# Tuning an antibody against a glutaredoxin domain

The target is a glutaredoxin domain-containing protein from Actinomycetota.

Target sequence: MSEIVLYGADWCGDCRRAKAWLREHEVPFTDVDVEHDDAARDKAIEIAGGRKNIPVIVLPDGAVLVEPTTTQLAQAIKR

Starting antibody Fv, numbered sequentially along each chain: VH: DVQLQESGPGLVKPSQSLSLTCSVTGYVDKNSGRESWIRQFPGNKLEWMGYINVGGDTYFNPSLKSRFSITRDTSKNQFFLKLNSVTTEDTATYYCTRLEYGGTLKEFWGQGTSVTVSS VL: DIQLTQTTSSLSASLGDRVTISCRASQDIYKSLNWYQQKPDGTVKLLIYYASRLQSGVPSRFTASGSGRDYSLAISNLEQEDIATYFCQQSFSEVPTFGGGTKLEIK

In silico complex, binder last:
């Protein structure tokens, strides 16, 4: 089954906050590091439509969130 | 390589709206960025006000409630602050900032513009 | 809101000295801590992000460390251009907050 994929970097506060929310709510996700992996970074940009902003979060249904707030993330998961 | 400059009135009367412009010059990566407003009160306290990102999403400090908005004009590389119903407590130096994403984090600040709210 | 405390509001030092500025958060912020320099003319720039990473173009005599709730900025071999107020900022919460600042003067 597909699970949430989060593209982010350790230095990114928004990325850390999104991951903390997912862990707190026991939502499984794959954490993909874009800082030390150029291919992962290029893929995240492609998924985000050319945007370089992080986090990029891909939901199981293929929906893409770029820099979501905690509220936006929660709403997208519950839908 | 990216430079930011605030502009707007330095004096606003209470109950009116404050409008400021941030002009962004230099090499601007249109596929990257988070643009923000930050203000500094007399006595040095800094307050983050909110952002607008490349996708047009906004998030604002709840302390400003519905008084505050950010808009932008990407054709002119400008973004704007509007703060409604100002009081003397909104007297501050206002800074615009731009965060760019790359292999590392890059953050740029304007020089700041002083705004006094007074009768 | 996450509160950041810089207990030293001002300090004086001599050219060539080393100084350390402290910042304590009201909770764990997982190294989501930045340092800013504000010059006397009001201009601000980012020095350090993610607790210890030096921003491009910042002299290597600036260093920083910390984790959990406790963070510090050190400036070695002080120069005249280092006269400034230094602010910490947390970027862990959705509303970033700043410390009260530490004003550095050269005597």
């Amino acid at each position: 089954m597909s699970e949430i994929v989060l593209y982010g970097a350790d230095w990114c506060g928004d990325c850390r906050r999104a991951k903390a929310w997912l862990r707190e709510h026991e939502v499984p996700f794959t954490d993909v590091d874009v800082e030390h992996d150029d291919a992962a970074r290029d893929k995240a940009i492609e998924i985000a439509g050319g945007r370089k902003n992080i986090p990029v979060i891909v939901l199981p249904d293929g929906a893409v969130l770029v820099e979501p707030t905690t509220t936006q993330l929660a709403q997208a998961i519950k839908r | 390589d990216v430079q930011l400059q605030e502009s707007g009135p330095g004096l606003v009367k209470p109950s009116q709206s404050l409008s400021l412009t941030c002009s962004v010059t230099g090499y601007v990566d249109k596929n990257s960025g988070r643009e923000s407003w930050i203000r500094q009160f007399p006595g040095n306290k800094l307050e983050w006000m909110g952002y607008i990102n490349v996708g047009g999403d906004t998030y604002f400090n709840p302390s400003l409630k519905s008084r505050f908005s950010i808009t932008r004009d990407t054709s002119k590389n400008q973004f704007f602050l509007k703060l409604n119903s100002v009081t003397t407590e909104d007297t501050a130096t206002y800074y615009c900032t731009r965060l760019e994403y790359g292999g590392t984090l890059k953050e740029f600040w304007g020089q700041g513009t002083s705004v006094t709210v007074s009768s | 809101d996450i509160q950041l405390t810089q207990t030293t509001s001002s300090l004086s030092a001599s050219l060539g000295d080393r100084v350390t500025i402290s910042c304590r958060a009201s909770q764990d912020i997982y190294k989501s801590l930045n340092w800013y320099q504000q010059k006397p003319d009001g201009t601000v720039k980012l020095l350090i992000y993610y607790a210890s990473r030096l921003q491009s173009g910042v002299p290597s005599r600036f260093t920083a460390s910390g984790s959990g709730r406790d963070y510090s900025l050190a400036i070695s071999n002080l120069e005249q251009e280092d006269i400034a107020t230094y602010f910490c900022q947390q970027s862990f919460s959705e509303v970033p907050t700043f410390g009260g600042g530490t004003k550095l003067e050269i005597k």

All structures and outcomes here are computed predictions, and none has been checked by experiment.

## The heavy loops around target Asn53 and Glu67

What does heavy G33I/Y101S do to the starting design?

Result: The mutant ranks far worse and is dropped. Heavy Gly33 originally hydrogen-bonds through its backbone to target Asn53, while heavy Tyr101 lies against target Trp11, Lys52, Asn53 and Ile54 and bonds to Glu67. The model cannot place the mutant reliably, and either mutation could be responsible.

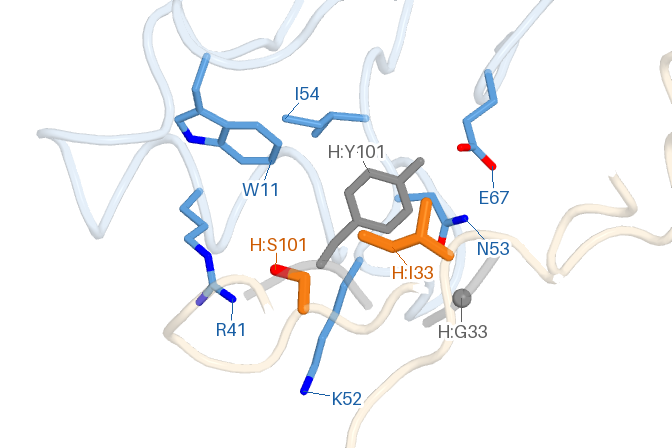
Heavy G33I/Y101S laid onto the earlier pose, with old side chains in gray, new ones in orange and target residues, including Asn53 and Glu67, in blue. The close-ups each come from a single predicted structure, whose polar contacts are dashed; the discussion ignores those that don't recur across predictions.

How does heavy R34H/Y101N fare?

Result: It scores below the starting design. Heavy His34 offers a hydrogen bond to target Glu67 where arginine formed salt bridges to both Asp14 and Glu67. Heavy Asn101 touches only target Trp11, and heavy Asn53 loses its bond to target Glu67. Losing the tyrosine's broad ring is a plausible cost.

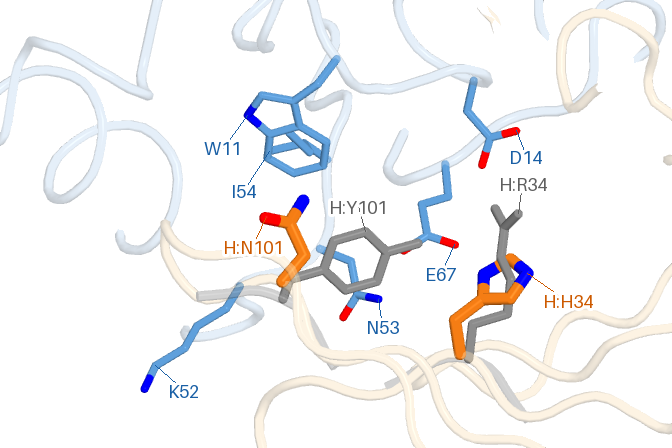
Heavy R34H/Y101N near target Trp11, Asp14 and Glu67.

## The target's Asp14, Arg16 and Arg17

What happens with light S91D?

Result: The modelled interaction gets stronger, making this the best design so far. Light Ser91 only grazed target Gly13, Asp14 and Arg17. Aspartate forms a salt bridge with target Arg16 and a backbone hydrogen bond to Arg17, suggesting that a negative charge suits this spot beside the basic helix.

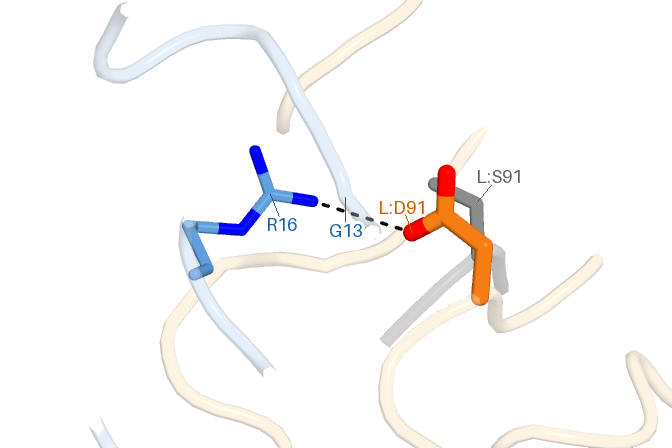
Light S91D beside target Gly13 and Arg16.

With light Asp91 in place, what about heavy S32Q/R34I?

Result: The calculation strongly disfavors the pair. Heavy Ser32 had rested on target Lys52, and heavy Arg34 had paired with target Asp14 and Glu67. No trustworthy pose emerges for the mutant, so the cause stays open.

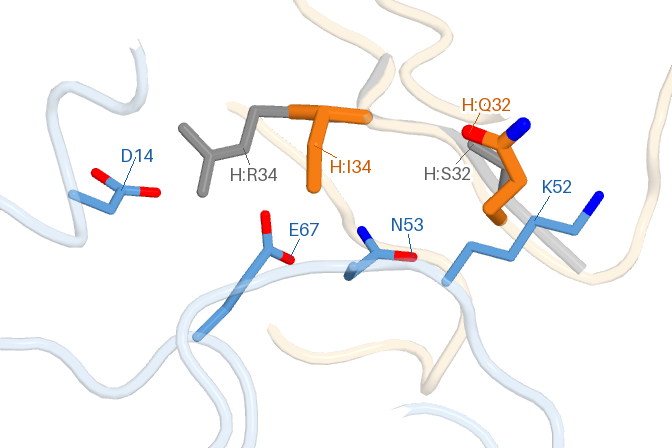
Heavy S32Q/R34I laid onto the earlier pose, with target Asp14, Lys52 and Glu67.

## Around target Trp11, Arg17 and Thr69

How does heavy Y59N/L105Y compare?

Result: It ranks worse than the best design so far. Heavy Asn59 hardly reaches target Thr69, where tyrosine made contact, and heavy Tyr105 meets target Trp11 as leucine did. Heavy Tyr101 trades contact with target Ile54 for a hydrogen bond to target Asn53, and light Phe92 picks up target Ala20. The lost packing may outweigh these gains.

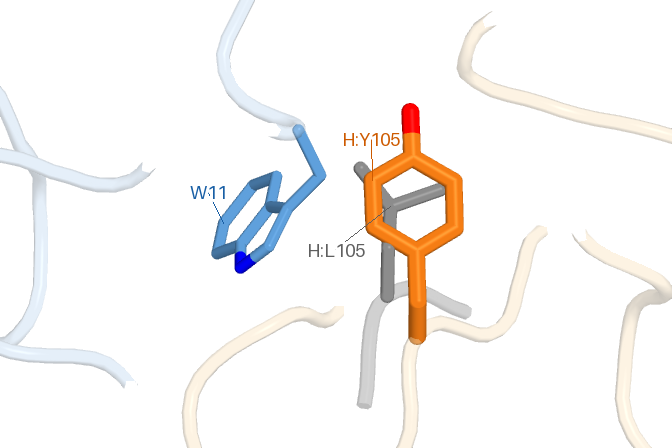
Heavy L105Y next to target Trp11.

What comes of heavy G55R with light E94I?

Result: The ranking is about level, and neither mutation is kept. Heavy Arg55 reaches target Arg51 and Val66, where glycine only skimmed Arg51. Light Ile94 retains contact with target Thr69 but loses Arg17 and the hydrogen bond to the Thr70 backbone, which a hydrocarbon side chain cannot make. Gain and loss may cancel.

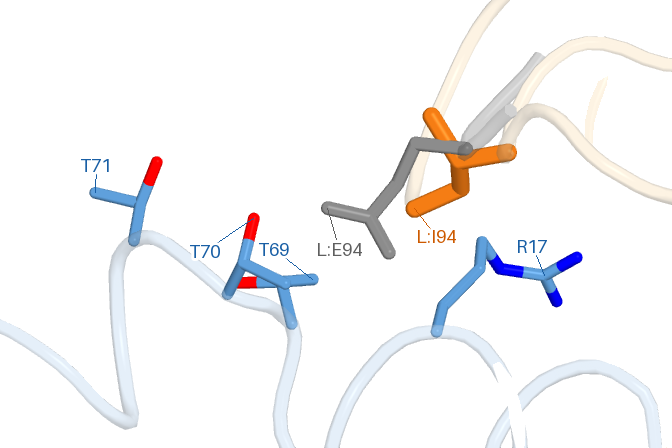
Light E94I with target Arg17, Thr69 and Thr70.

Where does light F92Y/S93W land?

Result: This mutant is less likely to bind, by the model. Light Tyr92 gains a backbone hydrogen bond to target Arg17, and light Trp93 keeps the one serine made. These contacts do not explain the decline.

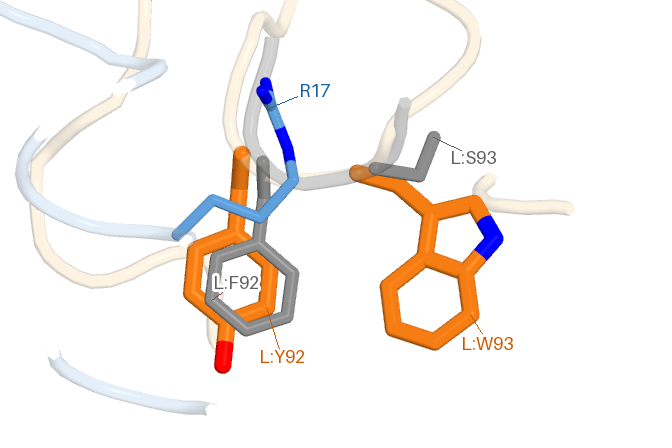
Light F92Y/S93W beside target Arg17.

## The first and second loops of each chain

Does light R53K change the picture?

Result: It scores about the same, so arginine stays. Light Arg53 lies against target Trp11 and forms a salt bridge with Glu35, whereas lysine touches target Asp10. That salt bridge appears replaceable.

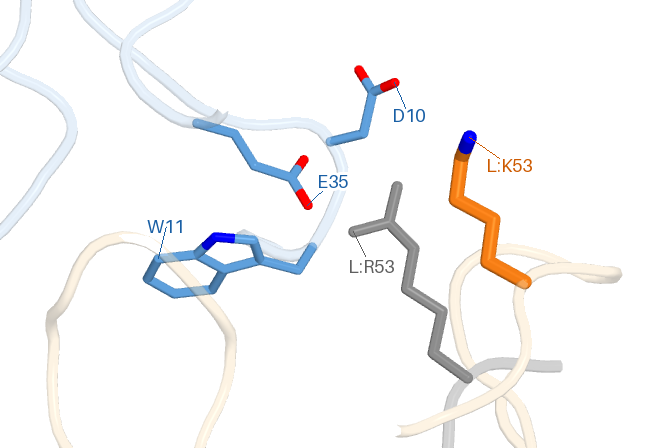
Light R53K among target Asp10, Trp11 and Glu35.

What about heavy G33A with light K31R?

Result: The calculation has no clear preference, and the pair is left behind. Heavy Ala33 loses glycine's backbone hydrogen bond to target Asn53, apparently at little cost. Neither residue at light position 31 contacts the target consistently.

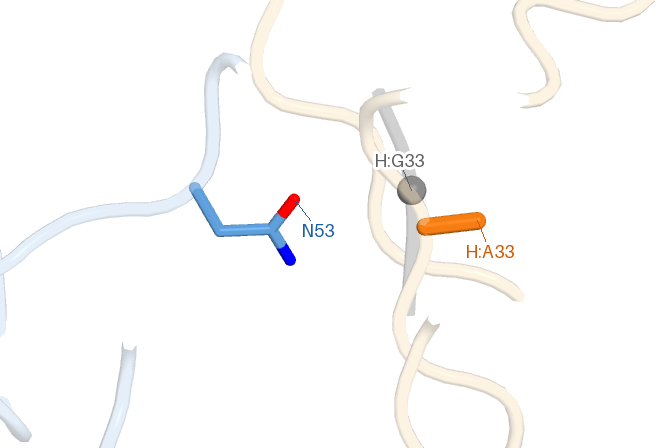
Heavy G33A near target Asn53.

How does the model treat light S32D/F92L?

Result: The modelled interaction gets much weaker. Light Asp32 replaces serine's hydrogen bond to target Arg16 with packing and a salt bridge, and light Asp91 gains a salt bridge to target Arg17. Light Leu92, like phenylalanine, only brushes target Arg17. The contacts give no clear reason for the fall, though crowding acidic side chains together might be costly.

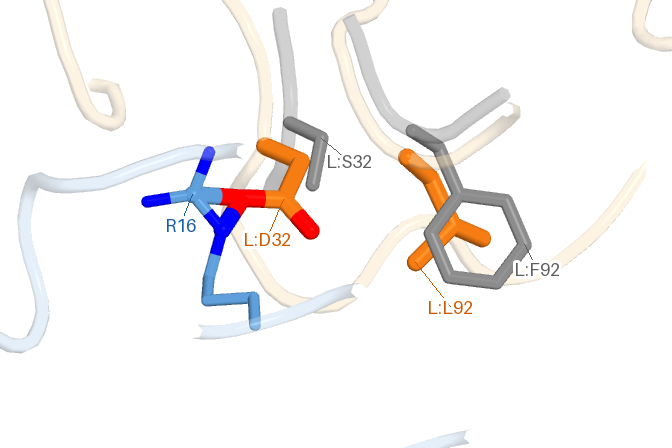
Light S32D/F92L with target Arg16.

What does heavy G55A do alone?

Result: The ranking hardly moves, and glycine is retained. Both residues only skim target Arg51, so the added methyl group seems to matter little, although heavy Arg34 gains packing against target Glu67.

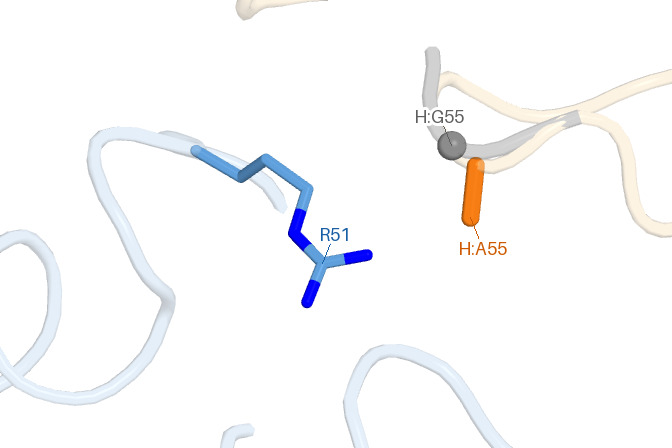
Heavy G55A beside target Arg51.

## The light chain from target Asp10 to Thr70

How does light Y50W/S93T perform?

Result: It scores above the best design so far, and both mutations carry forward. Light Trp50 covers target Asp10, Trp11 and Arg16 as tyrosine did, perhaps more fully with its larger ring. Light Thr93 loses serine's backbone bond to target Arg17 in this model, light Glu94 loses contact with the same arginine, and heavy Arg34 settles against target Glu67. Neither mutation can take sole credit.

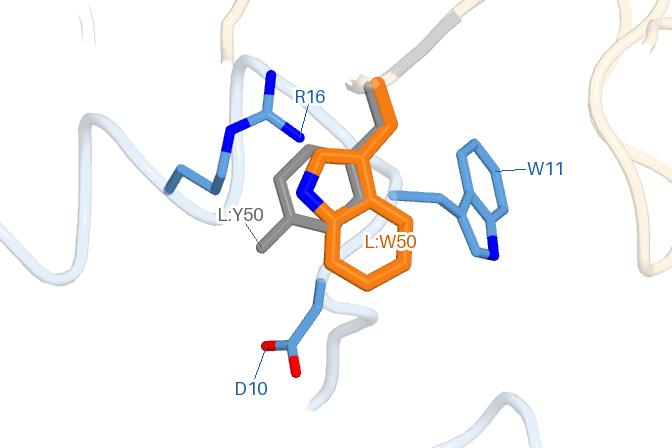
Light Y50W with target Asp10, Trp11 and Arg16.

What follows from heavy Y59N with light E94D?

Result: By the model, the mutant is about as likely to bind, and it is not adopted. Light Asp94 preserves the hydrogen bonds to target Thr70 and adds a salt bridge to Arg17, while light Thr93 gains a backbone bond to that arginine. Heavy Asn59 still touches target Thr69. Possibly offsetting the gains, heavy Val54 loses target Asn53 and heavy Tyr101 loses target Lys52.

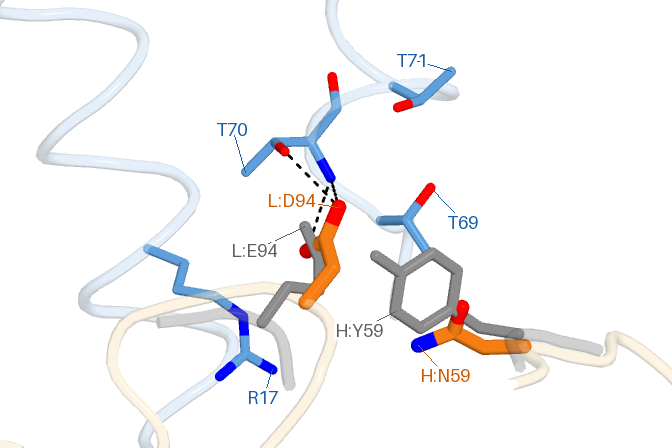
Light E94D and heavy Y59N around target Arg17, Thr69 and Thr70.

## The heavy loops facing target Asp38, Arg51 and Glu67

What is the effect of heavy V54S/G103K?

Result: The calculation favors this pair, which joins the best design so far. Heavy Ser54 hydrogen-bonds to target Arg51 and Asn53, where valine simply rested against them. Heavy Lys103 replaces glycine's faint contacts with a salt bridge to target Asp38, packing against Arg41 and a backbone bond to Trp11.

Neighbors join in: heavy Asn53 and Asp57 engage target Arg51, and heavy Tyr101 makes a backbone bond to target Arg41. Polar side chains seem to suit these charged patches, though the two contributions cannot be separated.

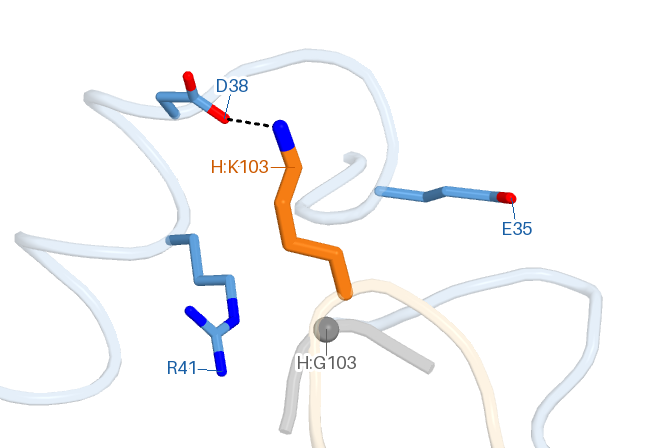
Heavy G103K near target Glu35, Asp38 and Arg41.

How does heavy S32Y/Y59R measure up?

Result: It ranks worse. Heavy Tyr32 keeps contact with target Lys52, and heavy Arg59 keeps target Thr69 while bonding to the Glu67 backbone. Other contacts appear at target Trp11 and Arg17, but heavy Asn53 loses its bond to target Arg51 and heavy Arg34 its packing on target Glu67. This mixed picture offers no single cause.

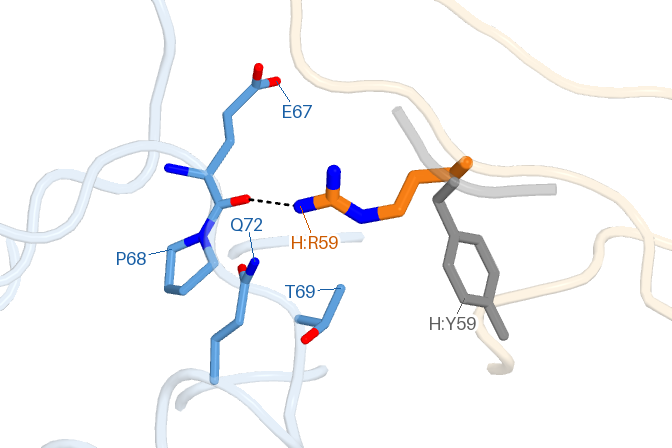
Heavy Y59R beside target Glu67, Pro68 and Thr69.

And heavy S54K/Y101R?

Result: The modelled interaction weakens. Heavy Lys54 touches target Arg51 but lacks serine's hydrogen bonds, and heavy Asn53 also loses its bond to that arginine. Heavy Arg101 forms salt bridges with target Asp14 and Glu67 and meets Trp11 and Cys12, leaving Arg41, Lys52, Asn53 and Ile54 behind. The new charge pairs may not repay those losses.

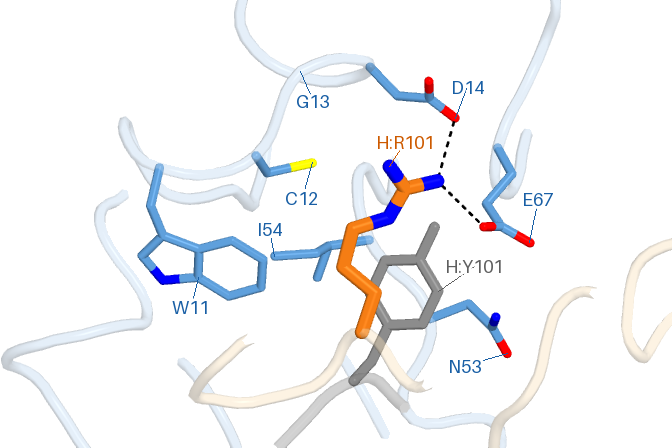
Heavy Y101R among target Trp11, Asp14, Ile54 and Glu67.

What does heavy R34L do by itself?

Result: It ranks about equally, and arginine remains. Leucine gives up the salt bridges to target Asp14 and Glu67, and light Thr93 loses a backbone bond to target Arg17. However, heavy Arg34 also sits near the positively charged target Arg17, so relief from repulsion may compensate. Losing these salt bridges alone probably does not explain the earlier declines involving this position.

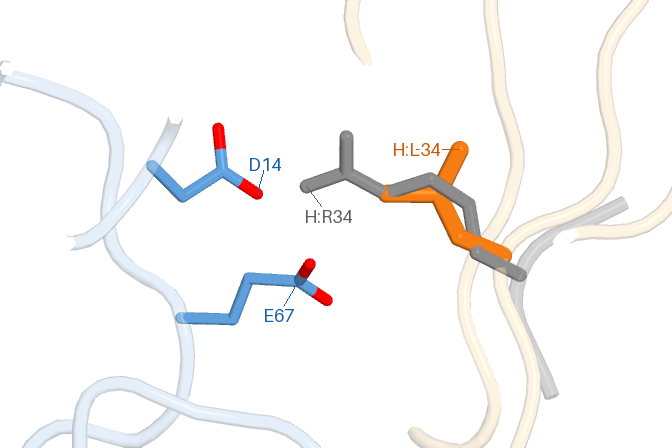
Heavy R34L with target Asp14 and Glu67.

## The whole interface

The overall best design combines heavy V54S/G103K with light Y50W/S91D/S93T. It ranks far better than the start, and its interface is confidently predicted.

Final sequence: VH: DVQLQESGPGLVKPSQSLSLTCSVTGYVDKNSGRESWIRQFPGNKLEWMGYINSGGDTYFNPSLKSRFSITRDTSKNQFFLKLNSVTTEDTATYYCTRLEYGKTLKEFWGQGTSVTVSS VL: DIQLTQTTSSLSASLGDRVTISCRASQDIYKSLNWYQQKPDGTVKLLIYWASRLQSGVPSRFTASGSGRDYSLAISNLEQEDIATYFCQQDFTEVPTFGGGTKLEIK

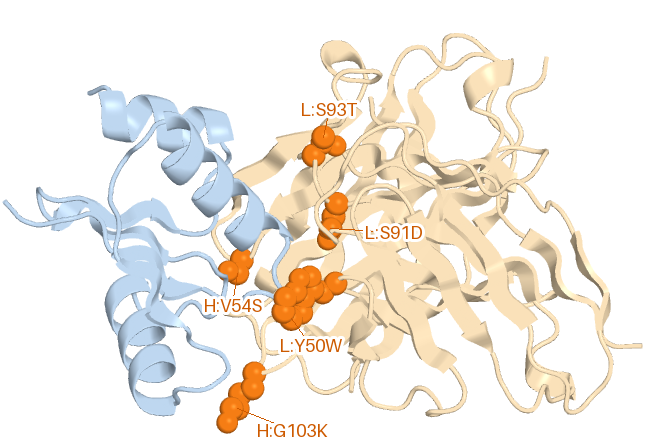
The final complex, with the target in pale blue, the binder in pale orange and side chains that differ from the start as orange spheres.

On the light chain, the predictions favor aspartate at position 91 facing target Arg16, the only gain traced to a single mutation. They also favor a design with a large aromatic at light position 50, over target Asp10, Trp11 and Arg16. On the heavy chain, they favor a small hydrogen-bonding residue at position 54 by target Arg51, together with lysine at position 103 by target Asp38. Heavy Tyr101 looks worth keeping, since every mutant replacing it ranks worse, although each carries a second mutation.

The calculation disfavors the bulky light Tyr92/Trp93 pair, light Asp32 with Leu92, and both combinations that enlarge heavy Ser32. Salt bridges alone are a poor guide: some mutants add them and rank worse, while those of heavy Arg34 and light Arg53 can go with little predicted change.